# A nanobody against a DUF3718 domain-containing protein

The binder covers a surface of a DUF3718 domain-containing protein from Silicimonas sp., where strands and adjoining loops present a mix of charged and hydrophobic side chains. The target sequence may represent one domain of the protein.

Target: MKIETAALVAMSVLATDALAESPAQPLRGLFCASEAHLDAALIRYQAGENMAVILAQLNEFEQVCTLADRISYIVTAPIALGRAGSSGPFKYRAILVAVQVGANLRQIEPPVAVFFFREMPIENAAMET

Starting nanobody (VHH): EVQLLESGGGLVQPGGSLRLSCAASGRTSSIGSMAWFRQAPGKERELVSEITRRGNTKYADSVKGRFTISRDNSKNTLYLQMNSLKPEDTAVYYCNAFVGIGLNFFDYWGQGTLVTVSS

Backbone model:
Amino acid sequence: MKIETAALVAMSVLATDALAESPAQPLRGLFCASEAHLDAALIRYQAGENMAVILAQLNEFEQVCTLADRISYIVTAPIALGRAGSSGPFKYRAILVAVQVGANLRQIEPPVAVFFFREMPIENAAMET
Amino acid sequence: EVQLLESGGGLVQPGGSLRLSCAASGRTSSIGSMAWFRQAPGKERELVSEITRRGNTKYADSVKGRFTISRDNSKNTLYLQMNSLKPEDTAVYYCNAFVGIGLNFFDYWGQGTLVTVSS
């Protein structure tokens, strides 16, 4: 099974000139369905566990995290959630709107929230209020 | 999971028209976007057109203005109206459904329907 599709979010964010000024970003890495799942993965990853083992165990009953390593997730409207602990990576919530698989860009409808991390801050991410 | 069955292919003269249909069954509530792809002999499979659940469409440049994609969500059916057909439109046409479950996305494919535009 392959990951493809996109749709622009209409649920909580209306199409505006401001949305057009926040271009979608292609990202790879670990993406989770909730902050809690992201935190569970990060705790084990920072303790030195292999990511494939972490994912196999977290996803045992339901697919809650995925590693996008050959596919780009196209996200928009990233919101900074703070660091994982005092010195850990920077956590974000964003809206997944498309997946790039080879030459095919597939829109995701409805768009979904995704949670991910970066070792360096994303420029111009909004702060959670 | 999701099953897709295409119909409406056949032999048509250049300049003619065909309407393709694709009936979806199974877990159809999970289908997001649907699409038509085609594969001509000796060529890679290419996207012809895609339509989201809300009706947003896109088309390959080679078919814009000639082909129209539509879907009926109540019938779980995808359509492709193909007008002004050319010999280069000859291909097997595949229905595709893009399904999301959590953060995982799946392509489902029909078996294909042959369109031949005779010269």
């Amino acid at each position: 099974m392959k990951i493809e599709t996109a749709a622009l979010v209409a649920m909580s964010v209306l199409a505006t000139d401001a949305l057009a000024e926040s271009p979608a970003q292609p990202l790879r890495g670990l993406f989770c369905a909730s902050e809690a799942h992201l935190d569970a993965a990060l705790i084990r990853y920072q303790a030195g566990e292999n990511m494939a083992v972490i994912l196999a165990q977290l996803n045992e009953f339901e697919q809650v995290c995925t590693l996008a390593d050959r596919i780009s997730y196209i996200v928009t409207a990233p919101i900074a959630l703070g660091r994982a602990g005092s010195s850990g990576p920077f956590k974000y919530r964003a809206i997944l709107v498309a997946v790039q698989v080879g030459a095919n860009l597939r829109q995701i409808e409805p768009p979904v929230a995704v949670f991910f991390f970066r070792e360096m801050p994303i420029e111009n991410a909004a702060m959670e209020t | 999971e999701v099953q897709l069955l295409e119909s409406g292919g056949g032999l048509v003269q250049p300049g003619g028209s065909l309407r393709l249909s694709c009936a979806a069954s199974g877990r159809t509530s999970s289908i997001g976007s649907m699409a038509w792809f085609r594969q001509a002999p000796g060529k890679e499979r290419e996207l012809v057109s895609e339509i989201t659940r809300r009706g947003n469409t896109k088309y390959a440049d080679s078919v814009k203005g000639r082909f129209t994609i539509s879907r009926d969500n109540s019938k779980n059916t995808l359509y492709l109206q193909m007008n002004s057909l050319k010999p280069e439109d000859t291909a097997v046409y595949y229905c595709n459904a893009f399904v999301g479950i959590g953060l995982n996305f799946f392509d489902y494919w029909g078996q294909g329907t042959l369109v031949t535009v005779s010269s």

Numbering runs sequentially along each chain and follows no antibody scheme. All structures and all statements about binding come from computed predictions, and nothing here is measured.

In the starting model, target R106 is surrounded by binder S33, E50, N96, F98 and D107. The binder's CDR2 loop meets target E109, while its CDR3 reaches target Q63 and a largely hydrophobic patch of F31, C32, A33 and V114. Each mutant is made from the best design so far and compared with it.

## CDR3 and the CDR2 edge

The first mutant changes F to Y at position 98 in CDR3, and predicted affinity is far lower. Binder F98 rests against target R106, whereas the tyrosine mutant cannot be placed reliably on the target. The added hydroxyl may lack room or a polar partner, but without a dependable structure this is conjecture.

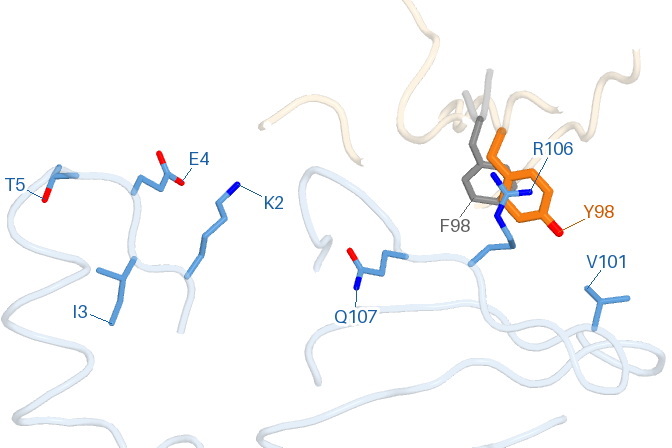
F to Y at position 98 near target V101, R106 and Q107, with the old side chain gray, the new one orange and target residues blue. In every panel, a dashed line is a polar contact in that particular model; the text follows the consensus of the predictions, so the two can differ.

G to R at position 102, also in CDR3, is predicted to impair binding. The glycine only grazes target Q63, and with arginine the binding mode becomes uncertain. The loop may need glycine's flexibility or small size here.

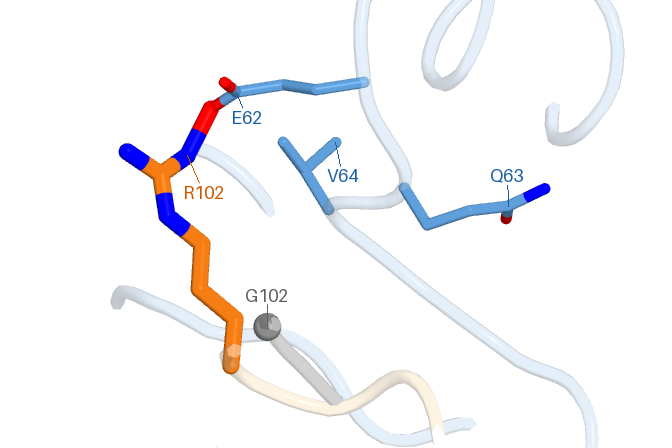
G to R at position 102, with target E62, Q63 and V64.

With R to G at position 54 in CDR2, predicted affinity is essentially unchanged. The arginine's salt bridge and side-chain packing with target E109 disappear, while the backbone hydrogen bond to that residue survives. The salt bridge therefore seems to add little. The starting design is retained.

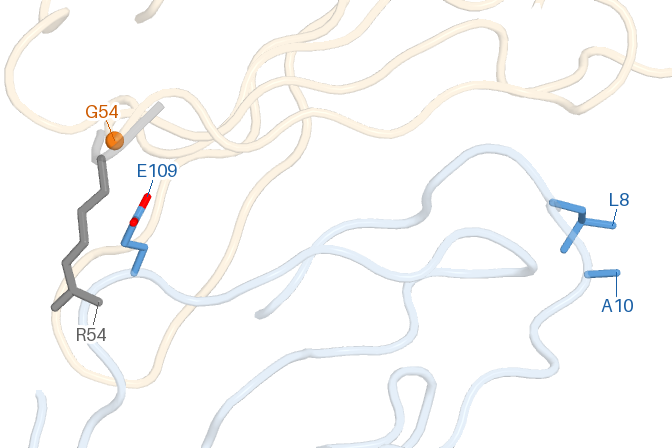
R to G at position 54, with target L8, A10 and E109.

Changing F to H at position 106 in the binder's CDR3 makes no appreciable difference to predicted binding. Neither ring keeps a lasting contact with the target, which fits this indifference. The mutation is not kept.

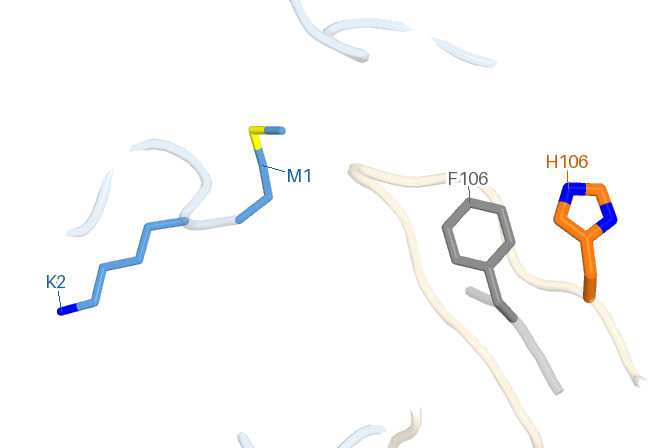
F to H at position 106, with target M1 and K2.

A double mutant in CDR3, N to Q at position 96 and F to K at position 105, is much less likely to bind, by the model. Binder N96 originally hydrogen-bonds to target R106, and binder F105 lies against target L96 and I108. The mutant has no well-defined placement. A longer amide could miss the arginine, and lysine is a poor match for hydrophobic neighbours, but the two effects cannot be separated.

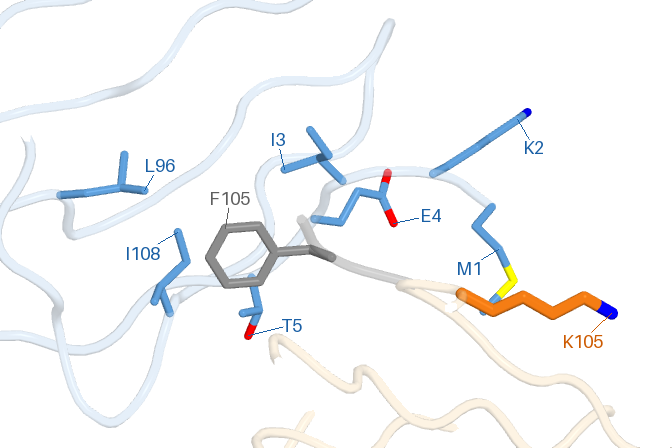
F to K at position 105, laid onto the earlier design's pose, with target L96, I108 and M1 to T5.

## Around the target's central arginine

G to N at position 32 in CDR1 increases predicted affinity. Glycine makes only marginal contact with target E109. Asparagine hydrogen-bonds to the backbone of target Q107 and E109 and fits against I108, although binder N104 loses its packing with target Q63. A short amide appears well suited to engaging this exposed main chain. This mutant becomes the best design so far.

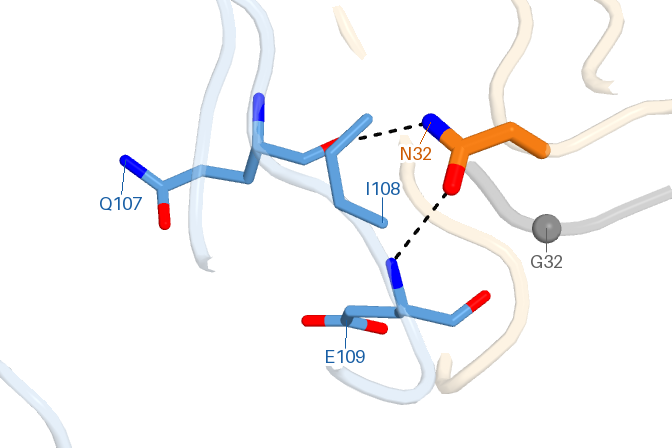
G to N at position 32, with target Q107, I108 and E109.

Combining K to V at position 58 in CDR2 with D to S at position 107 in CDR3 leaves predicted affinity about level. Binder K58's hydrogen bond to the target L105 backbone is lost, as is binder D107's salt bridge with target R106. The replacements merely brush the target, and binder L47 gains contact with target M1. The lost interactions may be dispensable or compensated. Neither mutation is carried forward.

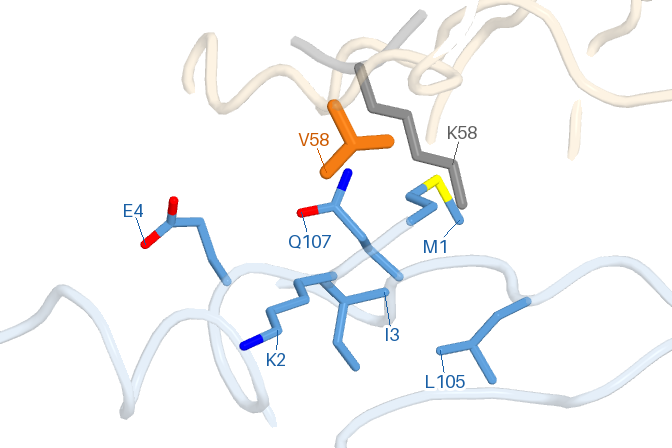
K to V at position 58, with target I3, E4, L105 and Q107.

Predicted affinity decreases sharply with S to D at position 33 in CDR1. Serine hydrogen-bonds to target R106, but aspartate forms no salt bridge in its place and only skims target Q107. Binder N32 loses its contact with target I108 and its bond to the E109 backbone, and binder F37 parts from target N104. Binder F98 gains contact with target I108. Fit seems to matter more here than opposite charge.

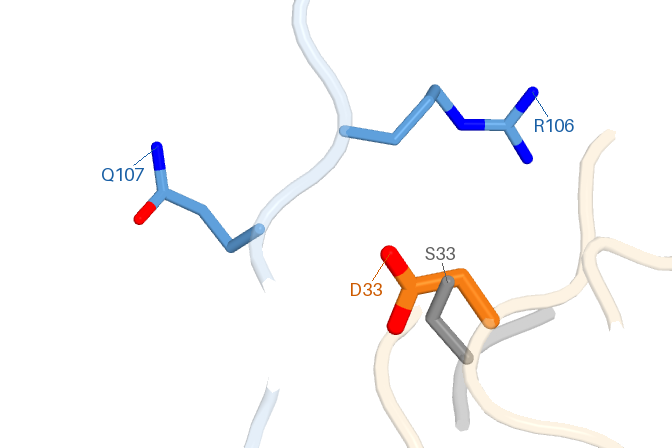
S to D at position 33, with target R106 and Q107.

The next mutant pairs A to R at position 35 in CDR1 with L to V at position 103 in CDR3, and it scores far below the best design so far in predicted binding. Where alanine scarcely reaches target R106, the new arginine presses a like charge against it. The hydrogen bonds from binder S33 to target R106 and from binder N32 to the target Q107 backbone are lost. Valine keeps target C32 and the backbone bond to Y73, but trades F31 and V114 for A33, C65 and T66. Repulsion is a plausible cause, though the valine may contribute.

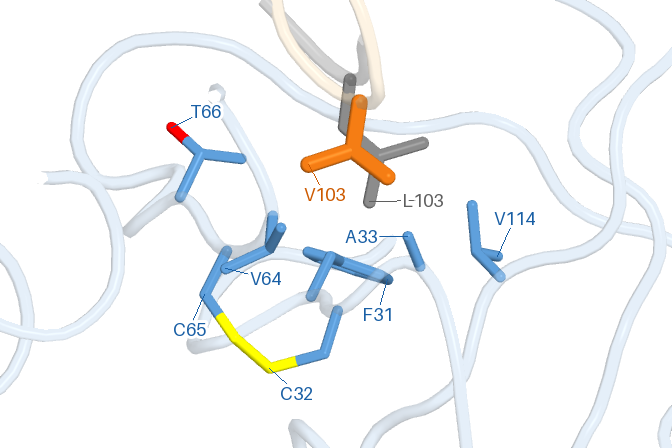
L to V at position 103, with target F31, C32, A33, C65, T66 and V114.

On its own, A to V at position 35 lowers predicted affinity. Like alanine, valine hardly meets target R106, and the changes appear elsewhere. Binder N32 loses its bond to the target Q107 backbone and its contact with I108, which binder F98 now touches. Binder K58 also releases the target L105 backbone. The extra bulk may shift neighbouring residues.

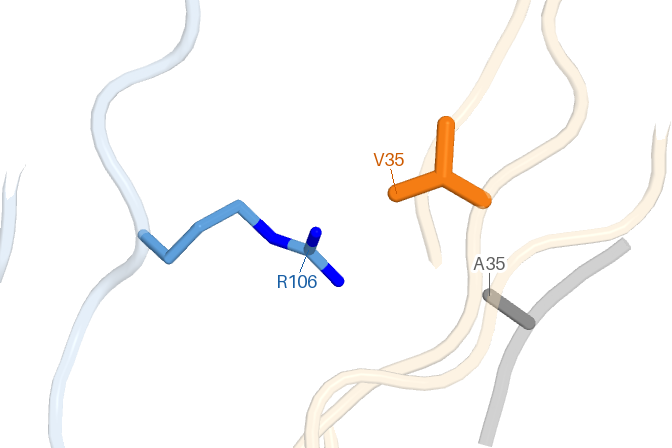
A to V at position 35, with target R106.

## The hydrophobic patch and neighbouring strands

L to I at position 103 is predicted to improve binding. Isoleucine preserves leucine's contacts with target F31, C32 and V114 and the backbone hydrogen bond to Y73, while adding A33, C65 and T66. Binder N104 also gains packing against target T66. Isoleucine branches near the backbone like valine but is longer, which may let it cover both sides of the patch. The best design so far now carries N32 and I103.

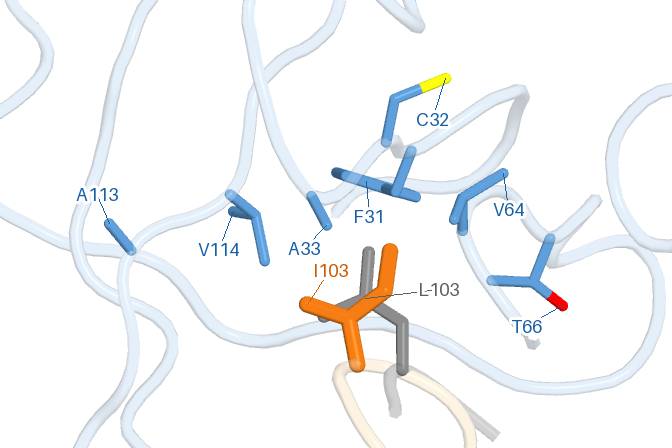
L to I at position 103, with target F31, C32, A33, T66 and V114.

T to E at position 52 in CDR2, together with F to Q at position 98, makes the nanobody far less likely to bind, by the model. Beforehand, binder T52 hydrogen-bonds to and packs with target E109, and binder F98 covers target V99, V101 and R106. The mutant yields no trustworthy arrangement. Glutamate could repel E109, and glutamine removes an aromatic face from a partly hydrophobic site, so either may be responsible.

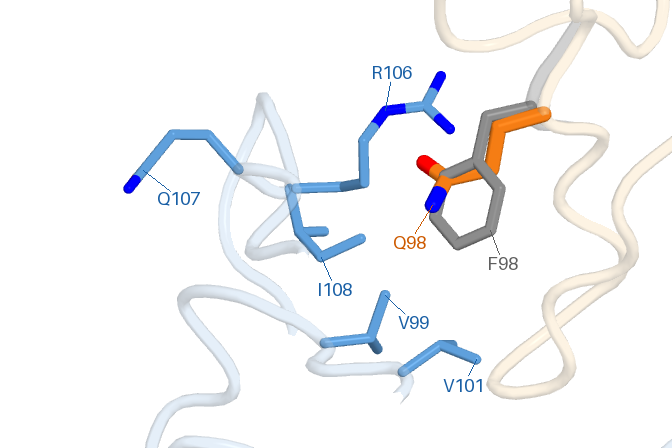
F to Q at position 98, with target V99, V101 and R106.

When A to V at position 35 is made in the design carrying I103, predicted affinity is much lower. Valine's contact with target R106 stays marginal. Binder N32 and K58 again lose their bonds to the backbone of target Q107 and L105, respectively, and binder E50 no longer packs against target R106. The effect again looks indirect.

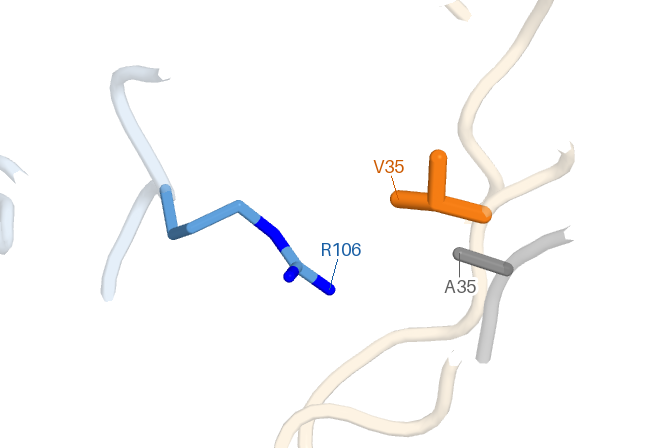
A to V at position 35, beside target R106.

A mutant with N to R at position 104 in the binder's CDR3 is about as likely to bind as the best design so far, by the model. Arginine exchanges the hydrogen bond to target Q63 for packing against it and stays in contact with T66, while binder I103 picks up target V64. These changes may balance out, and the mutation is not adopted.

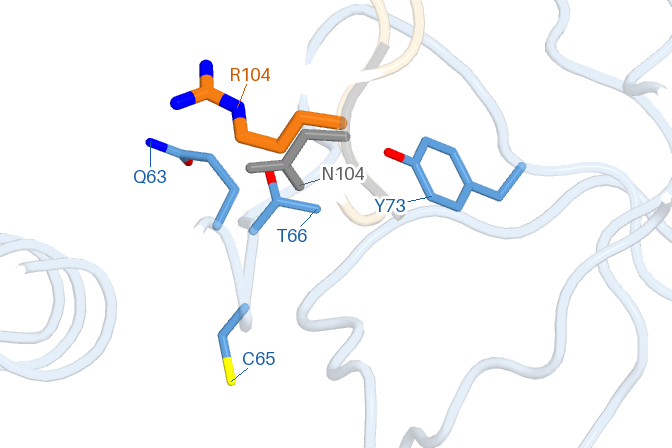
N to R at position 104, with target Q63, C65, T66 and Y73.

## The target's R106 to P110 segment and the Q63 edge

Introducing N to W at position 32 and E to Y at position 50 greatly decreases predicted affinity. Tryptophan lies along target I108, E109 and P110 but lacks asparagine's hydrogen bonds to the backbone. In CDR2, tyrosine bonds to target Q107, giving up glutamate's salt bridge and packing with R106. Binder K58 also loses its bond to target L105. Added aromatic surface apparently fails to replace these polar interactions, though each mutation's share is unknown.

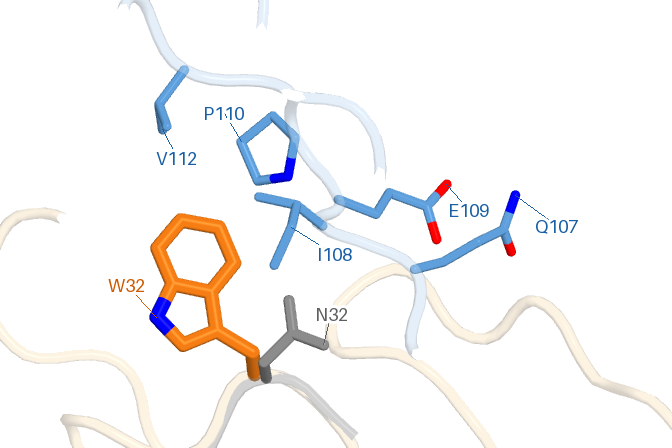
N to W at position 32, with target Q107, I108, E109 and P110.

With R to F at position 54 and N to T at position 104, predicted affinity is higher. In the preceding best design, binder R54 only lies against target E109. Phenylalanine keeps that contact, adds a backbone hydrogen bond to E109 and extends to P110, whose ring suits an aromatic partner. Threonine reproduces asparagine's hydrogen bond to target Q63 and its contact with T66. The new contacts point toward position 54, but no mutant isolates it. Both mutations enter the best design so far.

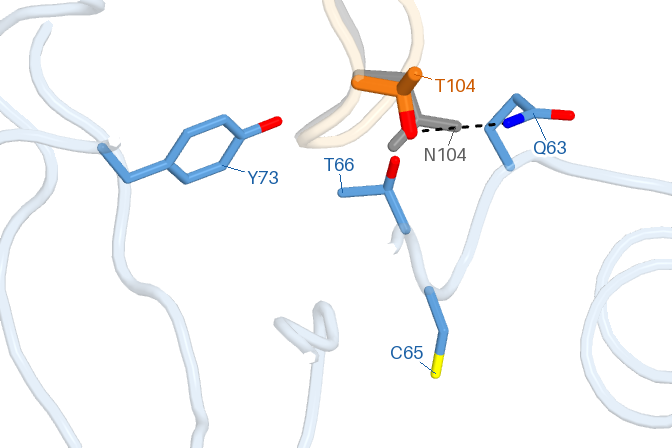
N to T at position 104, with target Q63, C65, T66 and Y73.

In this background, A to V at position 35 is predicted to impair binding severely. Valine still gains nothing at target R106. Binder N32 loses its bond to the target Q107 backbone and its contact with I108, and binder E50 loses its packing with target R106. The Q107 bond disappears in every mutant that enlarges position 35, suggesting that bulk here disturbs how CDR1 sits.

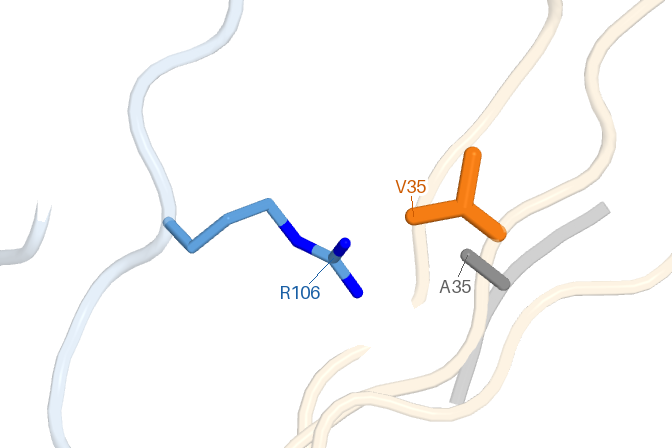
A to V at position 35, shown with target R106.

## The final interface

The best design overall carries G to N at position 32, R to F at position 54, L to I at position 103 and N to T at position 104. Its predicted affinity is far higher than that of the starting nanobody, and its interface is modelled with confidence.

Final nanobody: EVQLLESGGGLVQPGGSLRLSCAASGRTSSINSMAWFRQAPGKERELVSEITRFGNTKYADSVKGRFTISRDNSKNTLYLQMNSLKPEDTAVYYCNAFVGIGITFFDYWGQGTLVTVSS

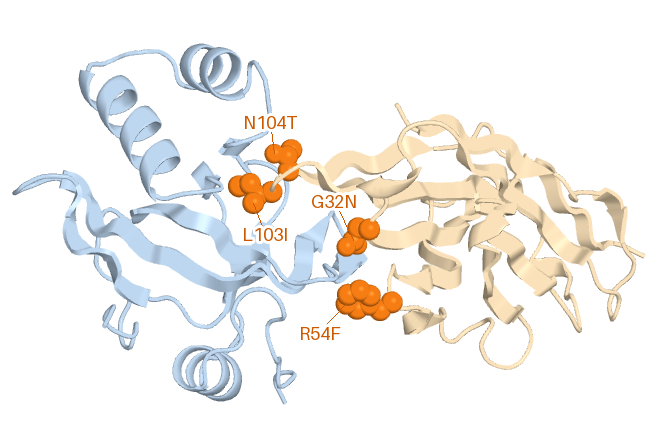
The whole final complex, with the target pale blue, the binder pale orange and the side chains that differ from the start as orange spheres.

The predictions favor a closely fitted setting for target R106: hydrogen bonds from binder S33 and N96, a salt bridge from E50, and phenylalanine at position 98, which also covers target V99 and V101. The evidence for binder N96 and E50 comes only from double mutants. Along target Q107 to P110, they favor a short amide at binder position 32 to bond with the backbone, with binder T52 and F54 beside target E109. In CDR3, they favor isoleucine at position 103 for the patch around target F31, C32 and V114, and are consistent with a hydrophobic residue at position 105 facing target L96, V99 and I108.

Binder positions 54, 104 and 106 tolerate the substitutions tried, as do positions 58 and 107 when changed together. The predictions argue against enlarging alanine at binder position 35, and against aspartate at 33, tyrosine at 98 or arginine at 102. Less certainly, they also disfavor positive charge beside target R106 and negative charge beside target E109.